# Side-chain swaps in a nanobody against a mycobacterial STAS domain

The target was a STAS domain-containing protein from Mycobacteriaceae. Its site consisted of a largely hydrophobic loop flanked by helices bearing acidic residues.

Target sequence: MPAEVRACSRHLATVVSVRGEVTAADVDAVVEQVRRFVLPDTAFVLDLSRLTDVAPEGAALLTVIDDDCAAAGVEWALVSGPAAEALLDEPIRDRLLPLVKSVADALHDFADAMTTRRSLLLPMLKRSA

Starting nanobody (VHH) sequence: QVQLQESGGGLVQAGGSLRLSCAASERTSSINVVGWFRQAPGREREFLAQIKLKNGGTYYAESVKDRTTISRDNAKNTVYLEMNNLNADDTGIYFCAASRYVNPSSESDFDYWGQGTQVTVSS

Predicted structure:
Amino acid sequence: MPAEVRACSRHLATVVSVRGEVTAADVDAVVEQVRRFVLPDTAFVLDLSRLTDVAPEGAALLTVIDDDCAAAGVEWALVSGPAAEALLDEPIRDRLLPLVKSVADALHDFADAMTTRRSLLLPMLKRSA
Amino acid sequence: QVQLQESGGGLVQAGGSLRLSCAASERTSSINVVGWFRQAPGREREFLAQIKLKNGGTYYAESVKDRTTISRDNAKNTVYLEMNNLNADDTGIYFCAASRYVNPSSESDFDYWGQGTQVTVSS
């Protein structure tokens, strides 16, 4: 089954899911479809749990997204799956990818970070005595 | 596969300090957090502290936070636990563990475990 990219805008994040099979021949096209959804001021979730197969060249998806998110100052999370595990087992020694258990956990973590930030800012803005 | 090795255990006098090391055989893109746990004889294993490898963020169990420091040296793939003012209740086997996830919330979220190092506090 050819790779399919789906994107869904959520309140705090864009969730991009890649399904099916990513081959060496289509990895560049998949990367370009996914990276377009790395947007400023919005967290990003890459969901690979629905992949059925991925060529080793699919590691470019992880490295390009990590680089783009870092350059744009975008927080991101990665949901793995059985096929994507092989990409994570390779030693990408100069990178720590932000793995989470599920899309729901990623969204919960982003929501918690926003709530904590607001709690810290409100007392400072009021200049409490 | 990732293998974790604790060192620095042994006999310590009450009121003293321990400094444990946890060395990882390799660093992968999927090891995000290292934590320390301990198990006293006859008790359940308890969480002590954890550190995020990317940014150094730390989290401590309330019961030990005033006397415990977790730190990292990413160049050496090593995490350290320092605990001061030891007493007999600190006797037990100390484990380092690693999580693939950036925000582990339970012991079951830790995927890799060391074999443990014994710490014995004498009076």

Residues are numbered sequentially along each chain, not by an antibody scheme. At the start, the binder's CDR1 lay against target L88, I92, R93, L96 and L97, while CDR3 followed target P98 to K101 and reached target E85 and D109.

All structures were computed, and so was every verdict on whether binding rose, fell or held; nothing was measured. Each step made one or more swaps in the reference, the best design up to that point, and was compared with it.

## Step 1: Y101K

Y101K, in CDR3, scored far below the starting design. The tyrosine had rested against target L99, V100 and K101, and with lysine the binder could not be placed reliably. Lysine lacks a broad ring and would bring a positive charge near target K101, either of which may have hurt.

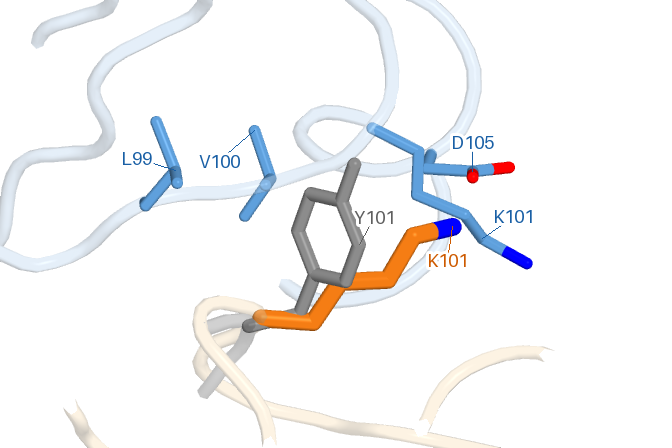
Y101K laid onto the earlier pose, with the old side chain in gray, the new one in orange and target L99, V100, K101 and D105 in blue. Throughout, dashed lines are the polar contacts of just the one model drawn; only those that persist from model to model count as bonds in the text.

## Step 2: N32Q/Y101V

N32Q/Y101V brought a large predicted loss. In CDR1, N32 had donated a hydrogen bond to the backbone of target L97. Glutamine carries the same amide one carbon farther out, and valine covers much less surface than tyrosine. No dependable model of the complex emerged, and the two effects could not be separated.

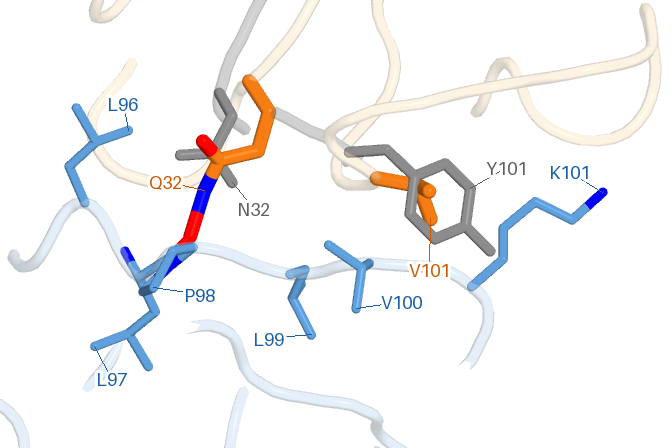
N32Q and Y101V beside the target stretch from L96 to K101.

## Step 3: N32A/D109T

Computed binding went down sharply with N32A/D109T. Alanine removed the amide that had bonded to target L97, while threonine removed the charge with which binder D109 had formed a salt bridge to target K101. The binder's placement became uncertain, plausibly because a polar anchor had gone from both CDR1 and CDR3.

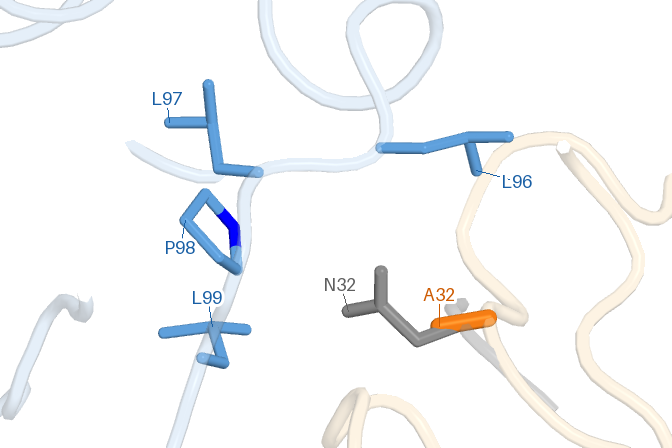
N32A with target L96, L97, P98 and L99.

## Step 4: Y101A/S105G

The Y101A/S105G variant was a much poorer predicted binder. Alanine could hardly replace the ring that had lain over target L99 to K101. Binder S105 had only grazed target K101, although glycine there might have loosened CDR3. The model gave no trustworthy pose in which to examine either idea.

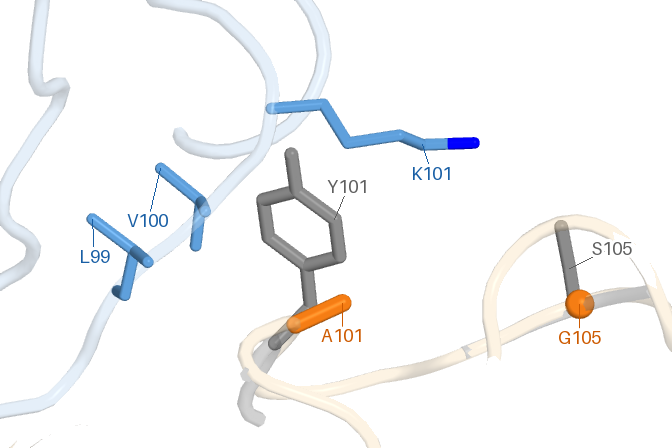
Y101A and S105G laid onto the earlier pose, near target L99, V100 and K101.

## Step 5: K54L/Y101G

K54L/Y101G was expected to be a far weaker binder, and the starting design remained the reference. In CDR2, K54 had made only glancing contact with target D66 and L96. The variant had no well-defined pose. Loss of the whole Y101 side chain was a likely cause, but leucine's own effect stayed unknown.

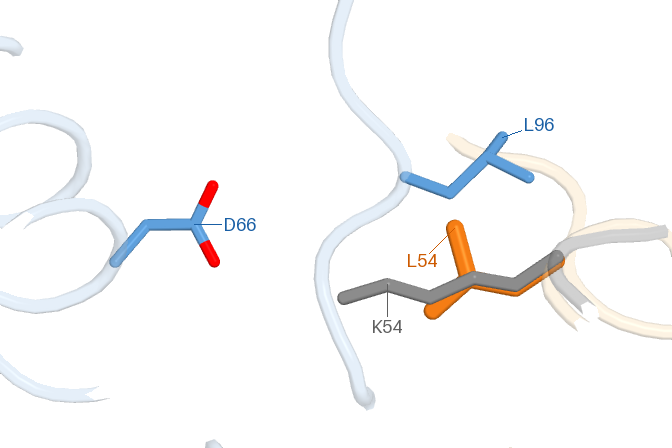
K54L laid onto the earlier pose, near target D66 and L96.

## Step 6: S29A/Y101K

S29A/Y101K scored below the reference. Binder S29 had packed against target I92 and L97 and hydrogen-bonded to the backbones of target L88 and L97. The variant adopted a different pose, in which alanine merely brushed target L97 and L99 and the new lysine lay against target D109. The loss was smaller than with Y101K alone, perhaps because this arrangement accommodated the lysine better.

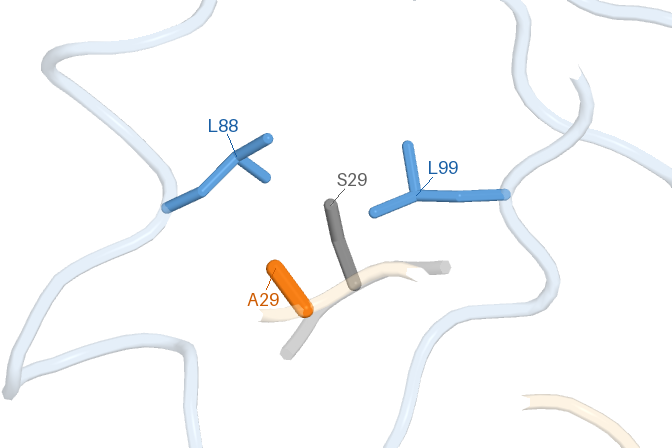
S29A with target L88 and L99, the old binder laid onto the new pose.

## Step 7: K54R

Computed binding went up with K54R. Where lysine had scarcely reached the target, arginine formed a salt bridge with target D66, hydrogen-bonded to the backbone of target L96 and packed against target L96 and P98. Its flat guanidinium group can donate hydrogen bonds while lying on a nonpolar surface, which probably suited this edge of the loop. Although binder S29 lost its packing against target I92 and L97, the variant became the reference.

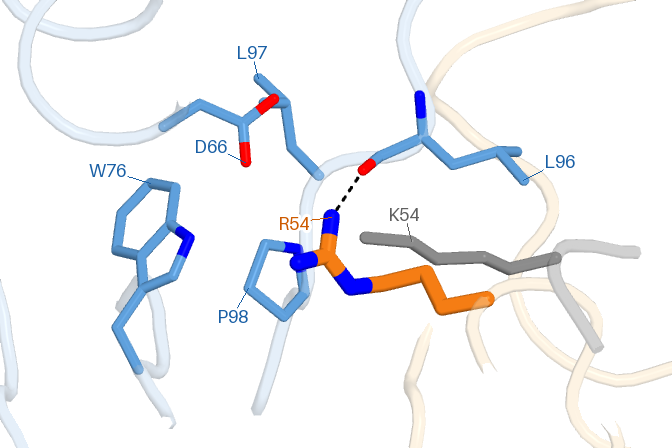
K54R among target D66, W76, L96, L97 and P98.

## Step 8: S30Y/L53F

S30Y/L53F gave a predicted gain, and both swaps were carried forward. Binder position 30 had no steady target contact before or after, and F53, like the leucine it replaced, only skimmed target L96. Elsewhere, binder N32 gained packing against target L96, while binder R54 lost its salt bridge to target D66. The larger rings may have adjusted the shapes of CDR1 and CDR2, but their direct contacts did not explain the gain.

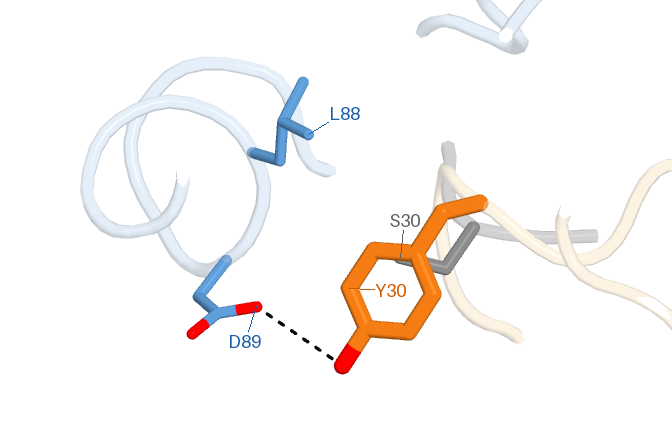
S30Y with target L88 and D89.

## Step 9: S29T/R100G

With S29T/R100G, the design scored far below the reference. Binder R100 had paired with target E85 and lain against target L99; glycine kept only faint contact with target P98 and L99. Binder S29 had by now come to rest on target R93, which threonine hardly reached. The pose shifted, and binder N32 and R54 both lost their packing on target L96. Removing the arginine seemed the heavier change, though it was not tested alone.

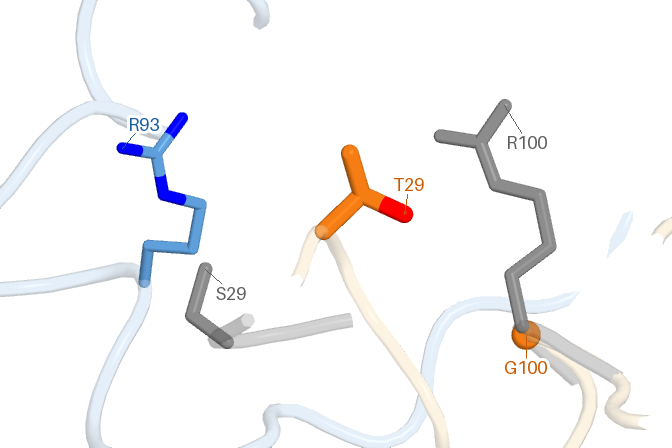
S29T and R100G with target R93, the old binder laid onto the new pose.

## Step 10: Y101N/N103R

Y101N/N103R was a poorer predicted binder. Asparagine made only light contact with the target stretch that tyrosine had covered. Binder N103 had hydrogen-bonded to target D109; arginine gave up that bond, kept the packing and formed a salt bridge with target D112. Binder S29 gained contacts with target I92 and L97, but binder D109 stopped packing on target K101. The new interactions apparently did not repay those lost along CDR3.

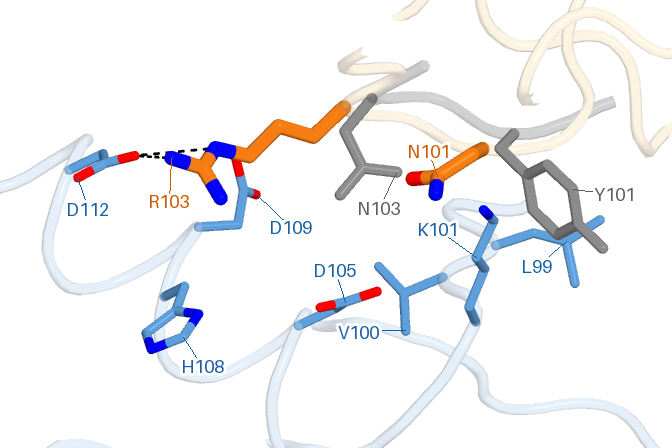
Y101N and N103R with target L99 to K101, D105, H108, D109 and D112.

## Step 11: S29L/R54W

A large predicted loss followed S29L/R54W. The pose shifted, and leucine lay against target D94 where serine had met target R93. Tryptophan only grazed target L96, reproducing neither arginine's backbone hydrogen bond nor its packing on target L96 and P98. Bulk alone seemed a poor substitute at binder position 54, although the leucine may have shared the blame.

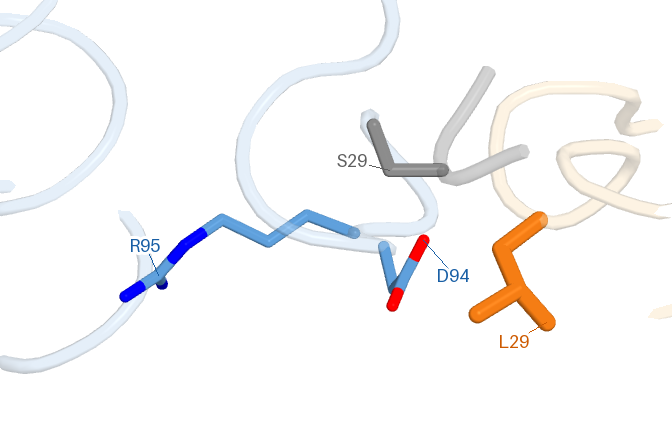
S29L with target D94 and R95, the old binder laid onto the new pose.

## Step 12: S29F/N32M

S29F/N32M was expected to be a weaker binder. Methionine packed against target L96 and L97 but could not make asparagine's hydrogen bond to the backbone, and phenylalanine made little contact with target R93. The shifted pose restored the salt bridge between binder R54 and target D66, without rescuing the design. This suggested that small polar residues fitted these CDR1 positions better than large nonpolar ones.

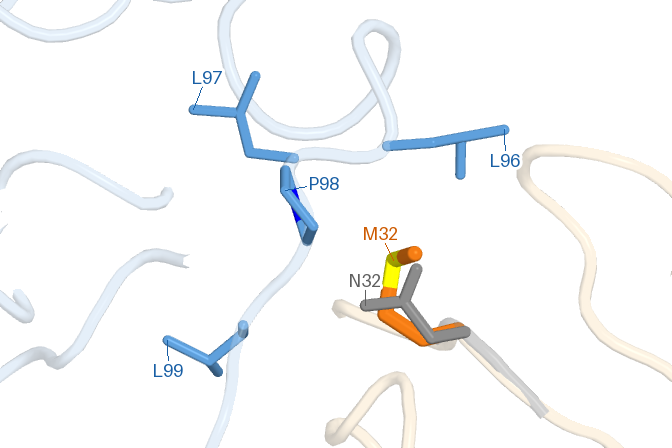
N32M beside target L96, L97, P98 and L99.

## Step 13: I31F/R54H

Computed binding went down with I31F/R54H. Binder position 31 stayed at the fringe of target L96 with either side chain. Histidine, shorter than arginine and mostly uncharged, lost the hydrogen bond to target L96 and the packing on target L96 and P98. That probably outweighed a new salt bridge between binder R27 and target D94.

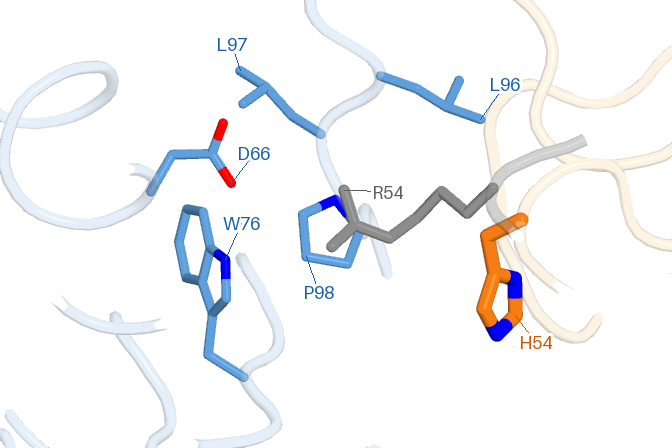
R54H among target D66, W76, L96, L97 and P98.

## Step 14: D109R

The single swap D109R produced a much poorer predicted binder. Binder D109 had packed against target K101 and formed a salt bridge with it, whereas the variant could not be positioned with confidence. Reversing the charge presumably turned attraction into repulsion. Together with step 3, where neutral threonine was part of another large loss, this argued for an acid here.

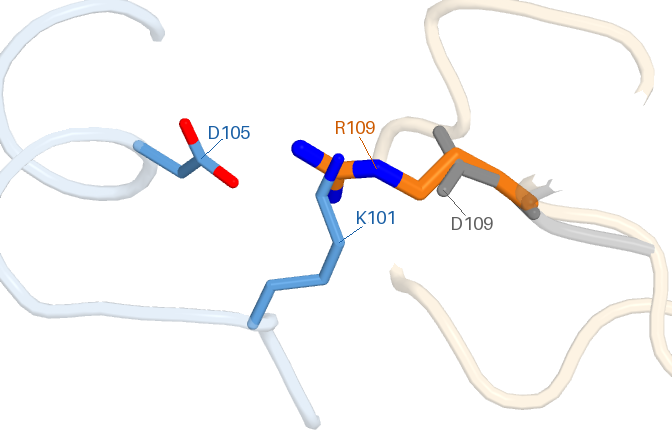
Binder D109R laid onto the earlier pose, near target K101 and D105.

## Step 15: I31V/N55D

I31V/N55D scored above the reference and replaced it. Valine, like isoleucine, only brushed target L96, and binder position 55 had no lasting target contact in either form. The visible change was at binder S29, which regained packing on target I92 and a main-chain hydrogen bond with target L97. A smaller neighbour may have let CDR1 settle closer, but the gain could not be assigned to either swap.

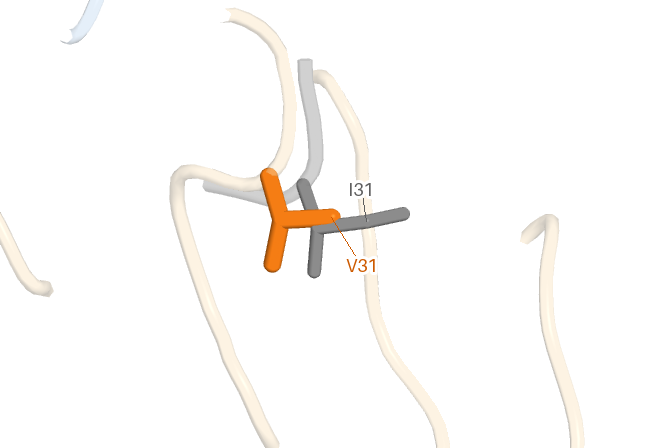
I31V, with no target residue close enough to be drawn.

## Step 16: R54K

R54K, a return to the original residue, gave a predicted loss. Lysine lost the backbone hydrogen bond to target L96 and the packing on target L96 and P98, mirroring step 7. Because the reference lacked the salt bridge to target D66, and both residues are positive, arginine's advantage probably lay in its shape and hydrogen bonding.

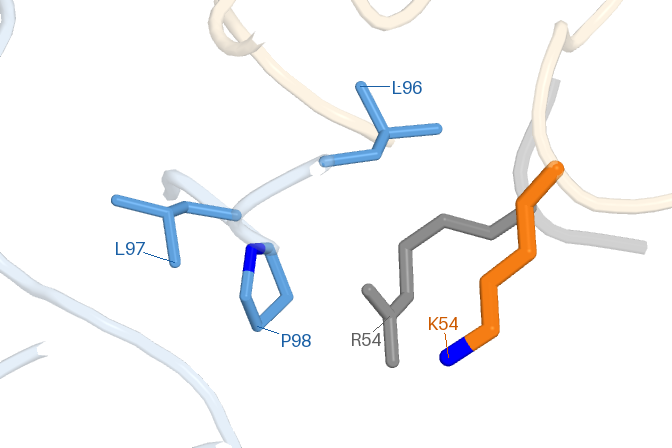
R54K beside target L96, L97 and P98.

## Step 17: Y30Q/V31P

Y30Q/V31P scored below the reference. Binder Y30 had lightly touched target L88, L96 and L99, and glutamine made similarly slight contact with target R93 and L96. Proline, like valine, only skimmed target L96. The pose shifted, however, and binder S29 lost the contacts recovered in step 15. Proline's constrained backbone or the missing ring could have disturbed CDR1.

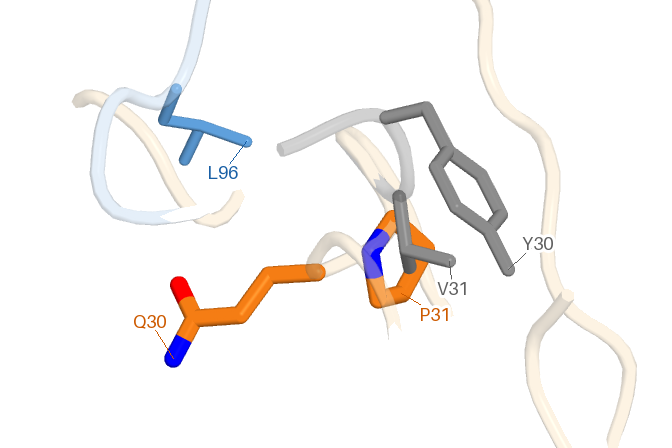
Y30Q and V31P with target L96, the old binder laid onto the new pose.

## The final design: S30Y/I31V/L53F/K54R/N55D

The best design was the reference established in step 15, which also carried the swaps from steps 7 and 8. It was expected to be a far stronger binder than the starting nanobody, and its interface was modelled with confidence.

Final sequence: QVQLQESGGGLVQAGGSLRLSCAASERTSYVNVVGWFRQAPGREREFLAQIKFRDGGTYYAESVKDRTTISRDNAKNTVYLEMNNLNADDTGIYFCAASRYVNPSSESDFDYWGQGTQVTVSS

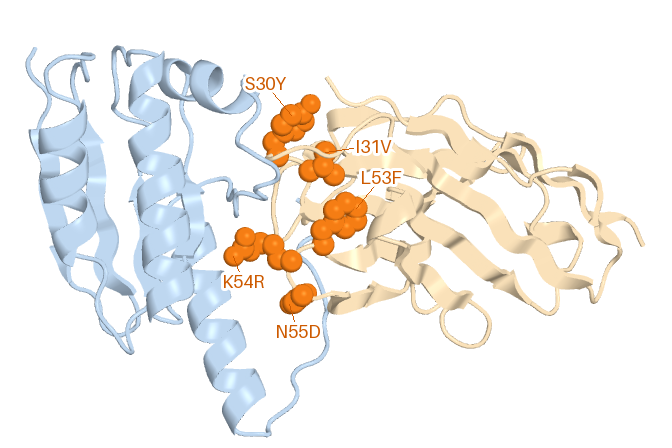
The whole final complex, with the target in pale blue, the binder in pale orange and side chains that differ from the start as orange spheres.

## What this target wants from a binder

The predictions favored a binder that engaged both the side chains and the backbone of the target loop from L96 to K101. In CDR3, this meant an aromatic Y101 across target L99 to K101, with V102 packed on target P98 and bonded through its main chain to target L99. Complementary polar groups surrounded that core: binder R100 faced target E85, binder N103 faced target D109, and binder D109 faced target K101.

In the other loops, the models preferred arginine at binder position 54 and asparagine at 32 for hydrogen bonds to the backbones of target L96 and L97, and a small serine at 29 beside target I92. Support was most direct for binder R54, Y101 and D109, each of which was swapped alone. Binder Y30 with F53, and V31 with D55, were favored as pairs and seemed to act indirectly.

The predictions argued against removing the ring at binder position 101, reversing the charge at 109 or replacing the arginine at 54. On the weaker evidence of paired swaps, they also disfavored glycine at binder position 100, bulky residues at 29, loss of the short amide at 32 and proline at 31.